# Mutating an antibody Fv against excinuclease ABC subunit C

The target is subunit C of excinuclease ABC, a bacterial DNA repair enzyme; the sequence used here may cover just one domain.

Target sequence: MFIVYILFSETIDMYYVGHTANIKDRLVRHNQGRSKSTKRGIPWRLMYSESFKTKPEAYQREMQIKKKKSRKYIENLINSSE

Starting Fv: VH: EVKLHQSGAELVNPGASVKISCKAPGYNFKRSKIEWVKQRPGHGLEWIGEIQAGEGKTNYNEKFKDKATFTADTSSNTAYMQLSSLTSDDSAVYYCAKNQFDYWGQGTTVTVSS VL: DIELTQSPSSMYASLGERVTITCKASQDIKNNLNWFQQKPGKSPKTLIYHAAILFDGVPSRFSGSGSGQDYSLIISSLEFEDMGIYYCLQYRKNSATFGGGTKLELK

A model of the two together, with the target as the first chain:
Amino acid sequence: MFIVYILFSETIDMYYVGHTANIKDRLVRHNQGRSKSTKRGIPWRLMYSESFKTKPEAYQREMQIKKKKSRKYIENLINSSE
Amino acid sequence: EVKLHQSGAELVNPGASVKISCKAPGYNFKRSKIEWVKQRPGHGLEWIGEIQAGEGKTNYNEKFKDKATFTADTSSNTAYMQLSSLTSDDSAVYYCAKNQFDYWGQGTTVTVSS
Amino acid sequence: DIELTQSPSSMYASLGERVTITCKASQDIKNNLNWFQQKPGKSPKTLIYHAAILFDGVPSRFSGSGSGQDYSLIISSLEFEDMGIYYCLQYRKNSATFGGGTKLELK
Repeated sequence: MFIVYILFSETIDMYYVGHTANIKDRLVRHNQGRSKSTKRGIPWRLMYSESFKTKPEAYQREMQIKKKKSRKYIENLINSSE
Repeated sequence: EVKLHQSGAELVNPGASVKISCKAPGYNFKRSKIEWVKQRPGHGLEWIGEIQAGEGKTNYNEKFKDKATFTADTSSNTAYMQLSSLTSDDSAVYYCAKNQFDYWGQGTTVTVSS
Repeated sequence: DIELTQSPSSMYASLGERVTITCKASQDIKNNLNWFQQKPGKSPKTLIYHAAILFDGVPSRFSGSGSGQDYSLIISSLEFEDMGIYYCLQYRKNSATFGGGTKLELK
């Protein structure tokens, strides 16, 4: 099972999109500063998750979200969660 | 550490209005949502609604749309809820909360005299 | 509107016991479920958000599980300070609903 997730940082007022097989472990690693791309935004809060059976499906969904390049699209996902 | 501070207890007559304040100091108030919650003795928690502090956009629980009115003042980092046409059913503790209920105020007791 | 059915409404448990409280949604809420603890005379305190993410500063004996319509709060080994009332909440589409609460008392 693979999870596409969206994090939010109040510190830098930004969203981060990724995928993982273990969301609890991944969130801990982000908030411990173990990822260069998210270090400056600590602490991060999980705002959205979507589950997939395969890694390629999760990766494709992550890229679909990133391709929108739209904060409003991300916020609609979070609020609609369908 | 973020702390929400609410105005003090209110004793009011039936038919009156009351305005409860919720000061939410800290970073980025303008981008925050402030949630309002009612708790009657012996009853659980009820969501009243929310306000986006900077934009002023509100969402009300249908049950409370004719009872509660939300405003926010970004210069003082304070959100407000006004309750109108008070009845004994409005006697409750009212809470504000921030960041999808991550942080809560201390509560404001409203007592509508019989 | 989404309804949350929380069970049990009250329970007694012994120190060290594993406690499970459940919350059932009337429709798929896609892990948009929070758990709170409220002690007498105090504000609610966030325990868990997004079904299973432990809030900062909350003891590790608390955990959340579930998906879709069915969610649980678990206390792995009950401590005296865990007495109080527990609530679930869903938040979706700019609307929120609380469960009816579960009063947890020492046996």

The site spans strands, helices and loops. The starting heavy chain meets a charged surface around target E10, D13 and R45, while the light chain covers target L27 and L46 and reaches the C-terminal tail at E82. Residues are numbered sequentially along each chain, not by an antibody scheme.

All structures and binding effects here come from a prediction model, not from experiments. Each mutant is compared with the baseline, the best design up to that point.

## 1. Light I53F and K93E

The light chain changes I to F at position 53 and K to E at position 93. I53 rests against target L27 and L46; K93 contacts target E82 and shares a backbone hydrogen bond with target N79.

With these mutations, the predicted hold on the target loosens. The mutant cannot be placed reliably. A ring may crowd the leucines, or glutamate may repel E82, but the two effects cannot be separated.

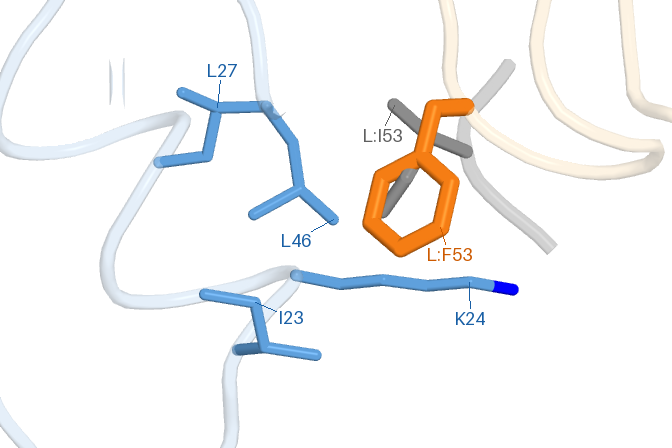
Light I53F near target K24, L27 and L46, with the old side chain gray, the new one orange and target residues blue. Only one of the repeated predictions is pictured each time, with dashes for its possible hydrogen bonds; only those that persist from model to model count as bonds in the text.

## 2. Light K30L, H50L and A52Y

The light chain changes K to L at position 30, H to L at position 50 and A to Y at position 52. H50 lies against target L46 and hydrogen-bonds to target S49. K30 grazes the target's tail, and A52 grazes target K24.

Against the baseline, predicted binding is far worse, and no dependable complex emerges. Leucine cannot replace the histidine's hydrogen bond, and tyrosine needs much more room than alanine; either might contribute.

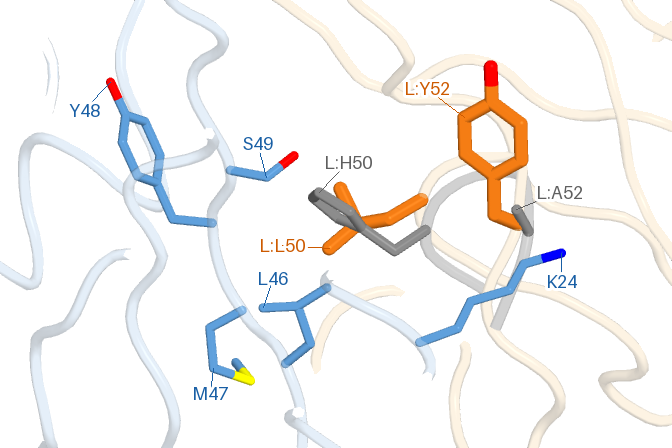
Light H50L and A52Y near target K24, L46 and S49.

## 3. Light Y49V

The mutation is Y to V at light position 49. This framework tyrosine lies against target R45 and L46 and hydrogen-bonds to the L46 backbone.

The prediction flags a large loss of affinity, and the binding mode becomes uncertain. Valine lacks both the broad ring and the hydroxyl, so it probably gives up surface contact and the hydrogen bond together.

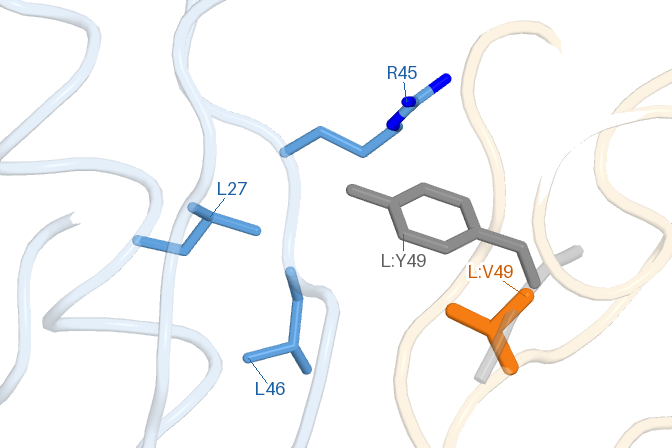
Light Y49V near target L27, R45 and L46.

## 4. Heavy Q100W and D102Q, light Y49L

The heavy chain changes Q to W at position 100 and D to Q at position 102; the light chain changes Y to L at position 49. All three original residues meet target R45: Q100 by a hydrogen bond, D102 by a salt bridge and Y49 by packing.

With this set, the modelled hold weakens sharply. No trustworthy arrangement is found, plausibly because R45's partners are all altered at once.

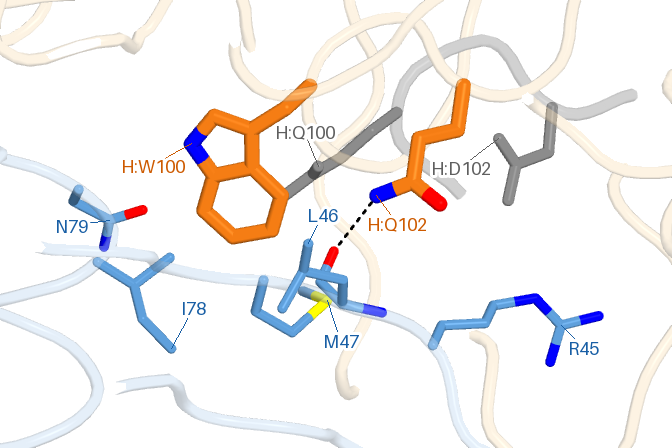
Heavy Q100W and D102Q near target R45, M47 and I78.

## 5. Heavy R31M and D102W, light Y49E

The heavy chain changes R to M at position 31 and D to W at position 102; the light chain changes Y to E at position 49. R31 forms a salt bridge with target D13 but sits near the like-charged target R71. D102 and Y49 both contact target R45.

This mutant is computed to bind far worse than the baseline, and its position is unresolved. Neither methionine nor tryptophan can form a salt bridge, and the new glutamate evidently does not compensate.

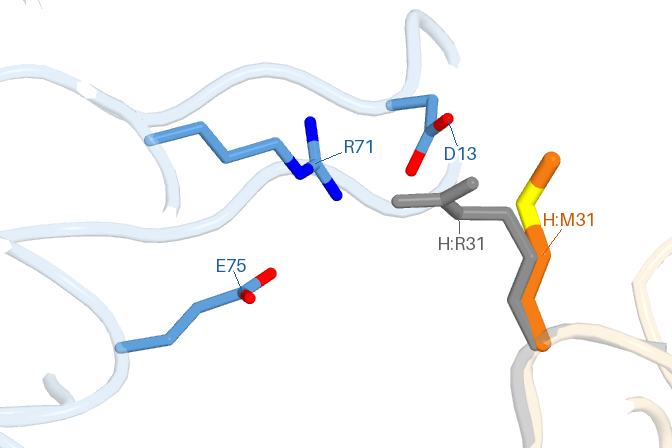
Heavy R31M, overlaid on the baseline's pose, near target D13, R71 and E75.

## 6. Heavy D102E

The mutation is D to E at heavy position 102, the salt-bridge partner of target R45.

A large affinity loss is flagged by the prediction, with no reliable complex. Glutamate keeps the charge and adds only a methylene, which suggests that the carboxylate's exact placement, or aspartate's effect on the CDR-H3 loop, matters.

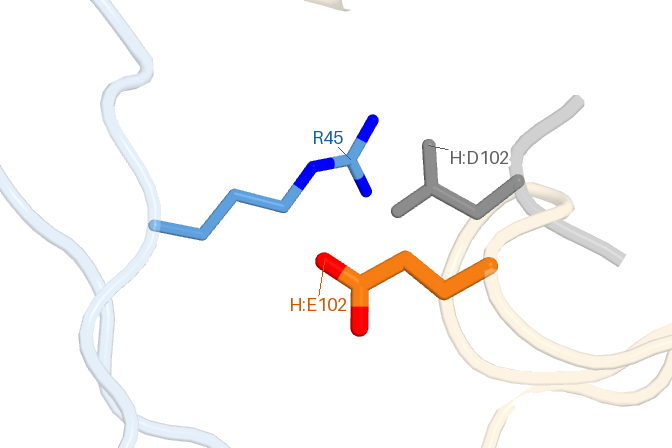
Heavy D102E beside target R45.

## 7. Light Y49T and A52K

The light chain changes Y to T at position 49 and A to K at position 52. Y49 covers target R45 and L46, while A52 only brushes target K24.

With both mutations, the expected hold loosens greatly, and the docking is uncertain. Threonine's hydroxyl probably cannot reach as far as tyrosine's, and the new lysine may repel K24.

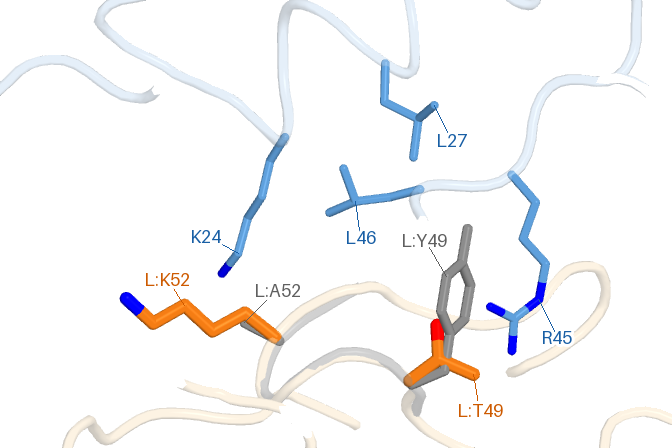
Light Y49T and A52K, overlaid on the baseline's pose, near target K24, R45 and L46.

## 8. Heavy D102G

The mutation is D to G at heavy position 102, removing the side chain that pairs with target R45.

Relative to the baseline, modelled binding is far worse, with no settled binding mode. Glycine offers no charge and may make the loop floppier. Together with the glutamate mutant, this points to a need for aspartate specifically.

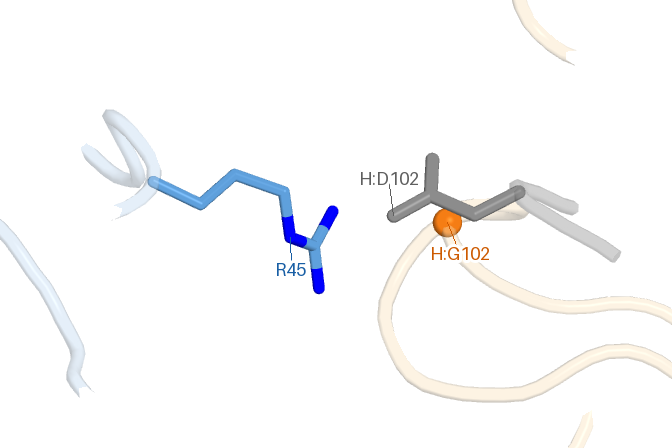
Heavy D102G beside target R45.

## 9. Heavy K33R and Q100R

The heavy chain changes K to R at position 33 and Q to R at position 100. K33 grazes target N79, and Q100 hydrogen-bonds to target R45.

The prediction flags an affinity gain, and this mutant becomes the baseline. Both arginines form salt bridges with target E82, and R100 also lies against it. Elsewhere, heavy N28 gains a hydrogen bond to target D13, while light R92 loses one to the target S81 backbone. Long, positive side chains seem to suit the acidic tail, though neither mutation is tested alone.

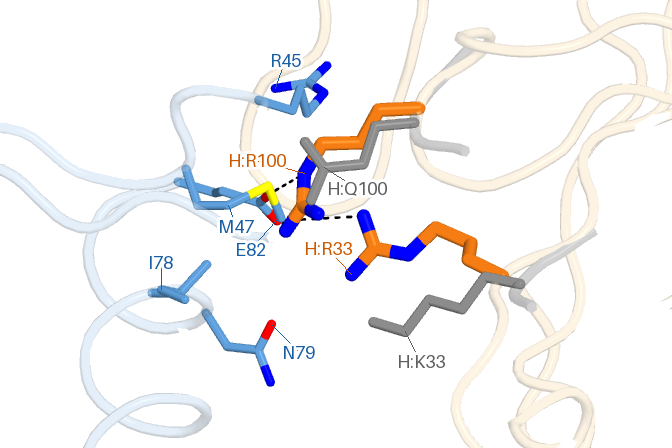
Heavy Q100R and K33R near target R45, N79 and E82.

## 10. Light Y49Q, I53V and Y91H

The light chain changes Y to Q at position 49, I to V at position 53 and Y to H at position 91. Y49 contacts target R45 and L46, I53 now touches target K24 and L46, and Y91 rests against target E82.

With these mutations, the predicted hold slackens markedly, and the complex cannot be modelled with confidence. Every replacement is smaller, so lost packing is plausible; removing Y49 might be enough by itself.

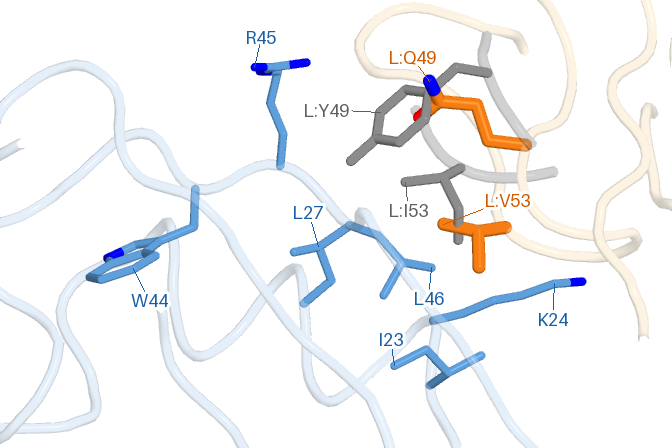
Light I53V and Y49Q near target K24, L27, R45 and L46.

## 11. Heavy Y27K, N28T and S32R

Heavy CDR-H1 changes Y to K at position 27, N to T at position 28 and S to R at position 32. N28 hydrogen-bonds to target D13; Y27 and S32 have no consistent target contact.

Against the baseline, predicted binding is far better, and all three mutations are carried forward. R32 hydrogen-bonds to target Y15 and contacts target M47, T28 rests against target F8, and K27 brushes target D13. Heavy R33 also gains a hydrogen bond to the target N79 backbone.

Reaching the strand residues probably outweighs the losses: heavy K98 and N99 give up their bonds to target E10, and heavy R100 loses its salt bridge to target E82.

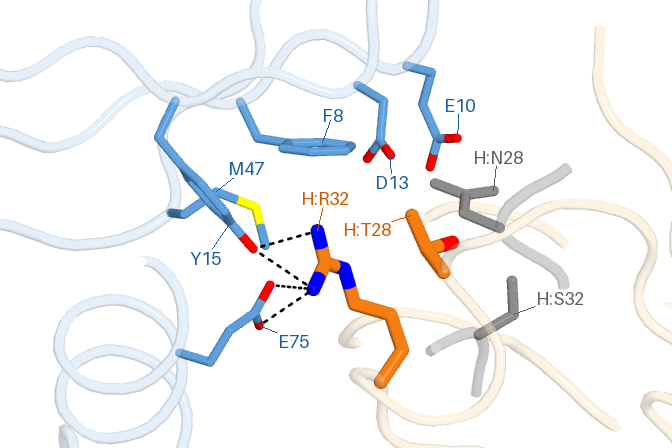
Heavy N28T and S32R near target F8, D13, Y15 and M47.

## 12. Light I53L and D56T

The light chain changes I to L at position 53 and D to T at position 56. I53 contacts target L27 and L46, and D56 contacts target P43.

A gain in affinity is flagged by the prediction, and both mutations join the baseline. L53 touches target K24 as well as both leucines, while T56 stays against P43. Leucine's branching may fit this patch better, or a neutral residue may suit the nonpolar proline.

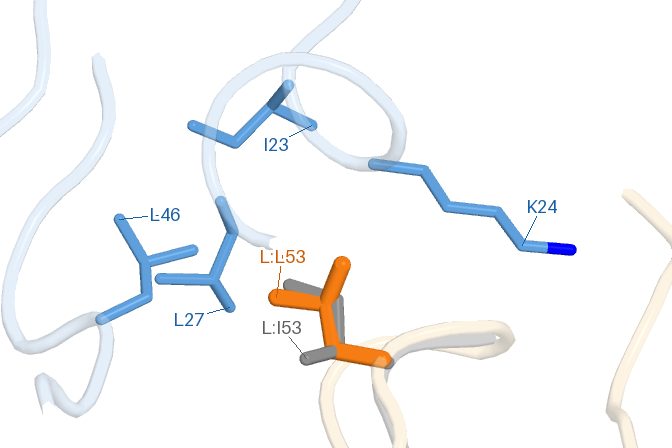
Light I53L near target K24, L27 and L46.

## 13. Heavy R31F and D102Q, light N94K

The heavy chain changes R to F at position 31 and D to Q at position 102; the light chain changes N to K at position 94. R31 now forms salt bridges with target D13 and E75, still near target R71. D102 pairs with target R45, and N94 grazes target E82.

With this combination, the computed hold loosens greatly. F31 lies against E75 and makes a backbone hydrogen bond to target N79, while K94 brushes target S81. Q102 only hydrogen-bonds to R45, which gains heavy Y103 as a partner but loses light Y49. Given the earlier single mutants, replacing D102 is a likely contributor.

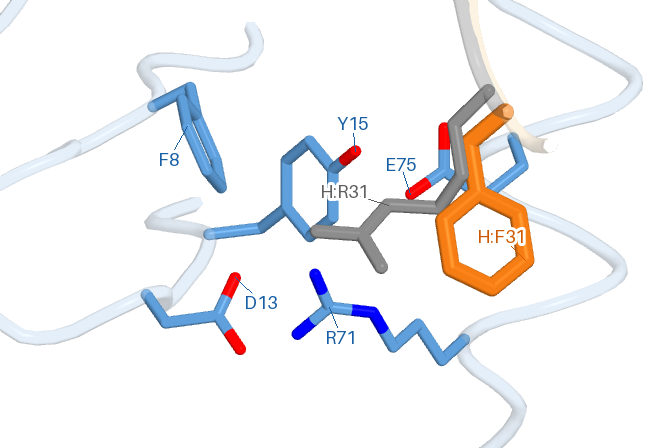
Heavy R31F near target D13, R71 and E75.

## 14. Light K93L

The mutation is K to L at light position 93, which in this baseline only grazes target E82.

Predicted binding is about the same, and the baseline keeps its lysine. Leucine makes similarly faint contact, suggesting that the charge here contributes little.

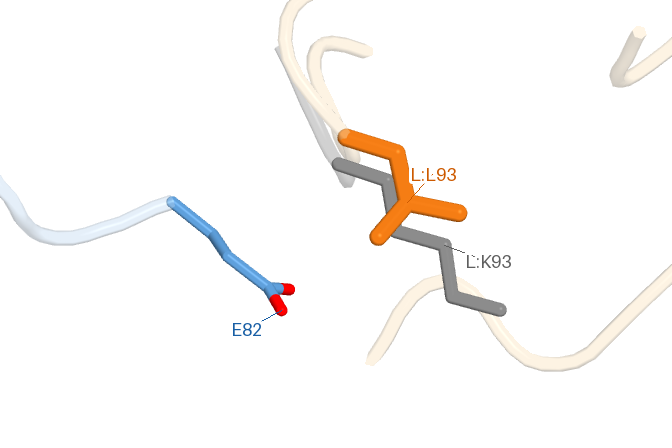
Light K93L beside target E82.

## 15. Heavy R31S

The mutation is R to S at heavy position 31, where arginine bridges to target D13 and E75 close to target R71.

The prediction flags an affinity gain, and serine enters the baseline. S31 only skims the surface, but heavy K27 now lies against target I12 and D13, and heavy T28 hydrogen-bonds to target E10. Heavy R32 loses contact with target M47.

A small, neutral residue may relieve repulsion from R71 and let the loop settle. Salt bridges can evidently cost more than they contribute.

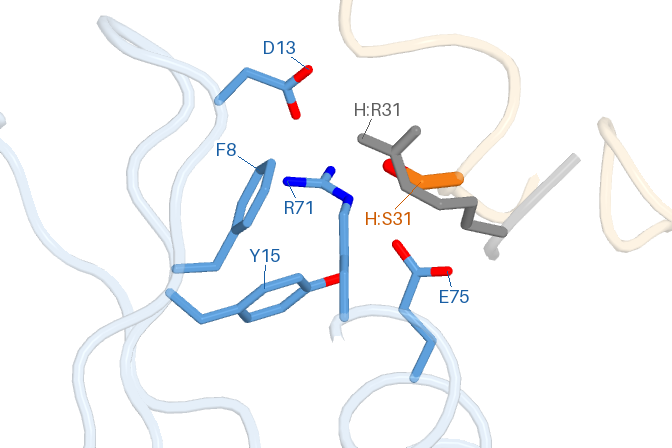
Heavy R31S near target D13, Y15, R71 and E75.

## 16. Heavy R32S and Q52D

The heavy chain changes R to S at position 32 and Q to D at position 52. R32 contacts target F8 and hydrogen-bonds to target Y15; Q52 brushes target N79.

With this pair, the modelled hold weakens. Neither new residue keeps a consistent contact. Heavy S31 and N99 gain hydrogen bonds to target D13 and E10, respectively, but N99 leaves target M47 and heavy R100 loses its bond to the target I78 backbone. Arginine's reach is probably missed, although D52 may also contribute.

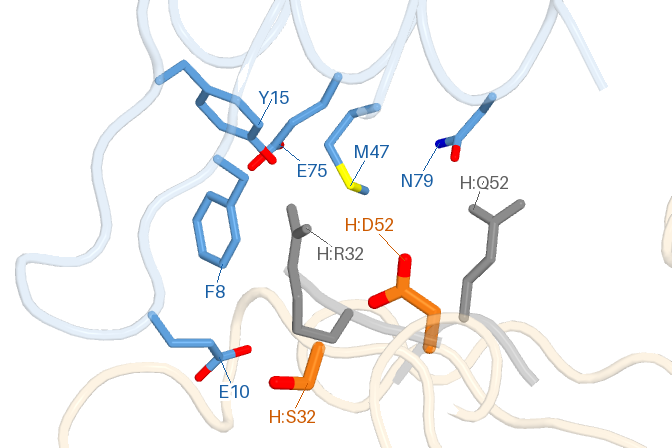
Heavy R32S and Q52D near target F8, Y15 and N79.

## 17. Heavy R33N, light Y49W

The mutations are R to N at heavy position 33 and Y to W at light position 49. R33 hydrogen-bonds to target N79 and pairs with target E82. Y49 covers target R45 and L46 and bonds to the L46 backbone.

Compared with the baseline, computed binding is far worse. N33 merely touches N79, and W49 keeps the packing without the hydrogen bond. Heavy K27 and T28 also lose contacts. An aromatic ring alone may not suffice at position 49, but the lost salt bridge confounds that reading.

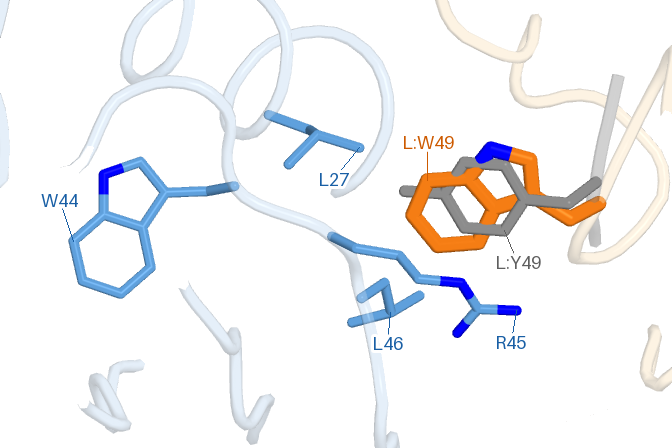
Light Y49W near target R45 and L46.

## 18. Heavy Y103V, light R92Y

The mutations are Y to V at heavy position 103 and R to Y at light position 92. Y103 rests against target E10, and R92 grazes target E82.

The prediction flags an affinity loss. Y92 still only grazes E82, while V103 has no lasting contact. Heavy T28 also lets go of E10, and heavy K27 of target I12, although heavy R32 regains target M47. Weaker coverage of the E10 loop is a plausible cause.

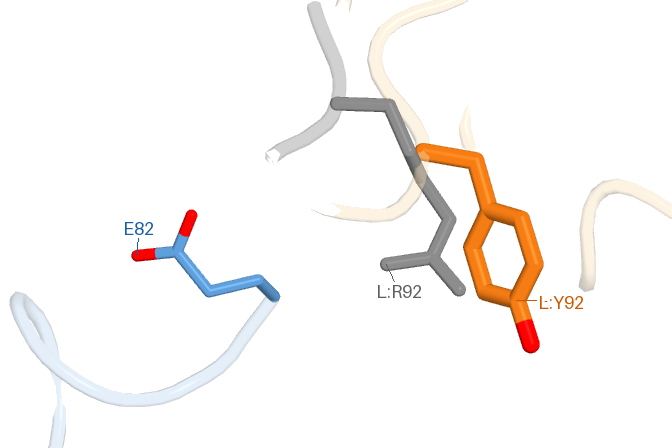
Light R92Y beside target E82.

## The best design

The best design is mutant 15, carrying heavy Y27K, N28T, R31S, S32R, K33R and Q100R with light I53L and D56T. It is predicted to bind far better than the starting Fv, through a confidently modelled interface.

Final Fv: VH: EVKLHQSGAELVNPGASVKISCKAPGKTFKSRRIEWVKQRPGHGLEWIGEIQAGEGKTNYNEKFKDKATFTADTSSNTAYMQLSSLTSDDSAVYYCAKNRFDYWGQGTTVTVSS VL: DIELTQSPSSMYASLGERVTITCKASQDIKNNLNWFQQKPGKSPKTLIYHAALLFTGVPSRFSGSGSGQDYSLIISSLEFEDMGIYYCLQYRKNSATFGGGTKLELK

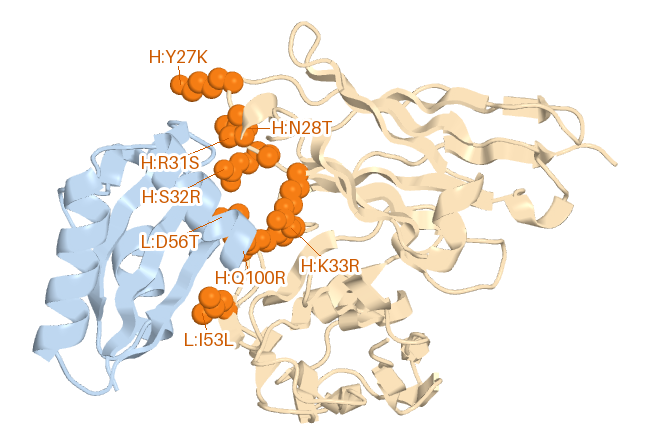
The whole final complex, with the target pale blue, the binder pale orange and side chains that differ from the start as orange spheres.

## What this target wants from a binder

At target R45 and L46, the predictions favor aspartate at heavy 102 and tyrosine at light 49, supplying a salt bridge, packing and a hydrogen bond to the target backbone. Beside them, they favor keeping light H50, with leucine at light 53 against target K24, L27 and L46 and threonine at light 56 against target P43.

At the target's tail, they favor arginines at heavy 33 and 100, both paired with E82 in the final model. Around target F8, E10, D13 and Y15, they favor heavy K27, T28 and R32, supported by heavy K98 and Y103 at E10, and a small serine at heavy 31. Of the retained mutations, only that serine is tested alone; the others are supported as groups.

The predictions argue most strongly against replacing heavy D102 or light Y49, even conservatively. They also disfavor arginine at heavy 31, near target R71, and, less certainly, shortening heavy R32, R33 or Y103 or placing a bulky ring at light 53.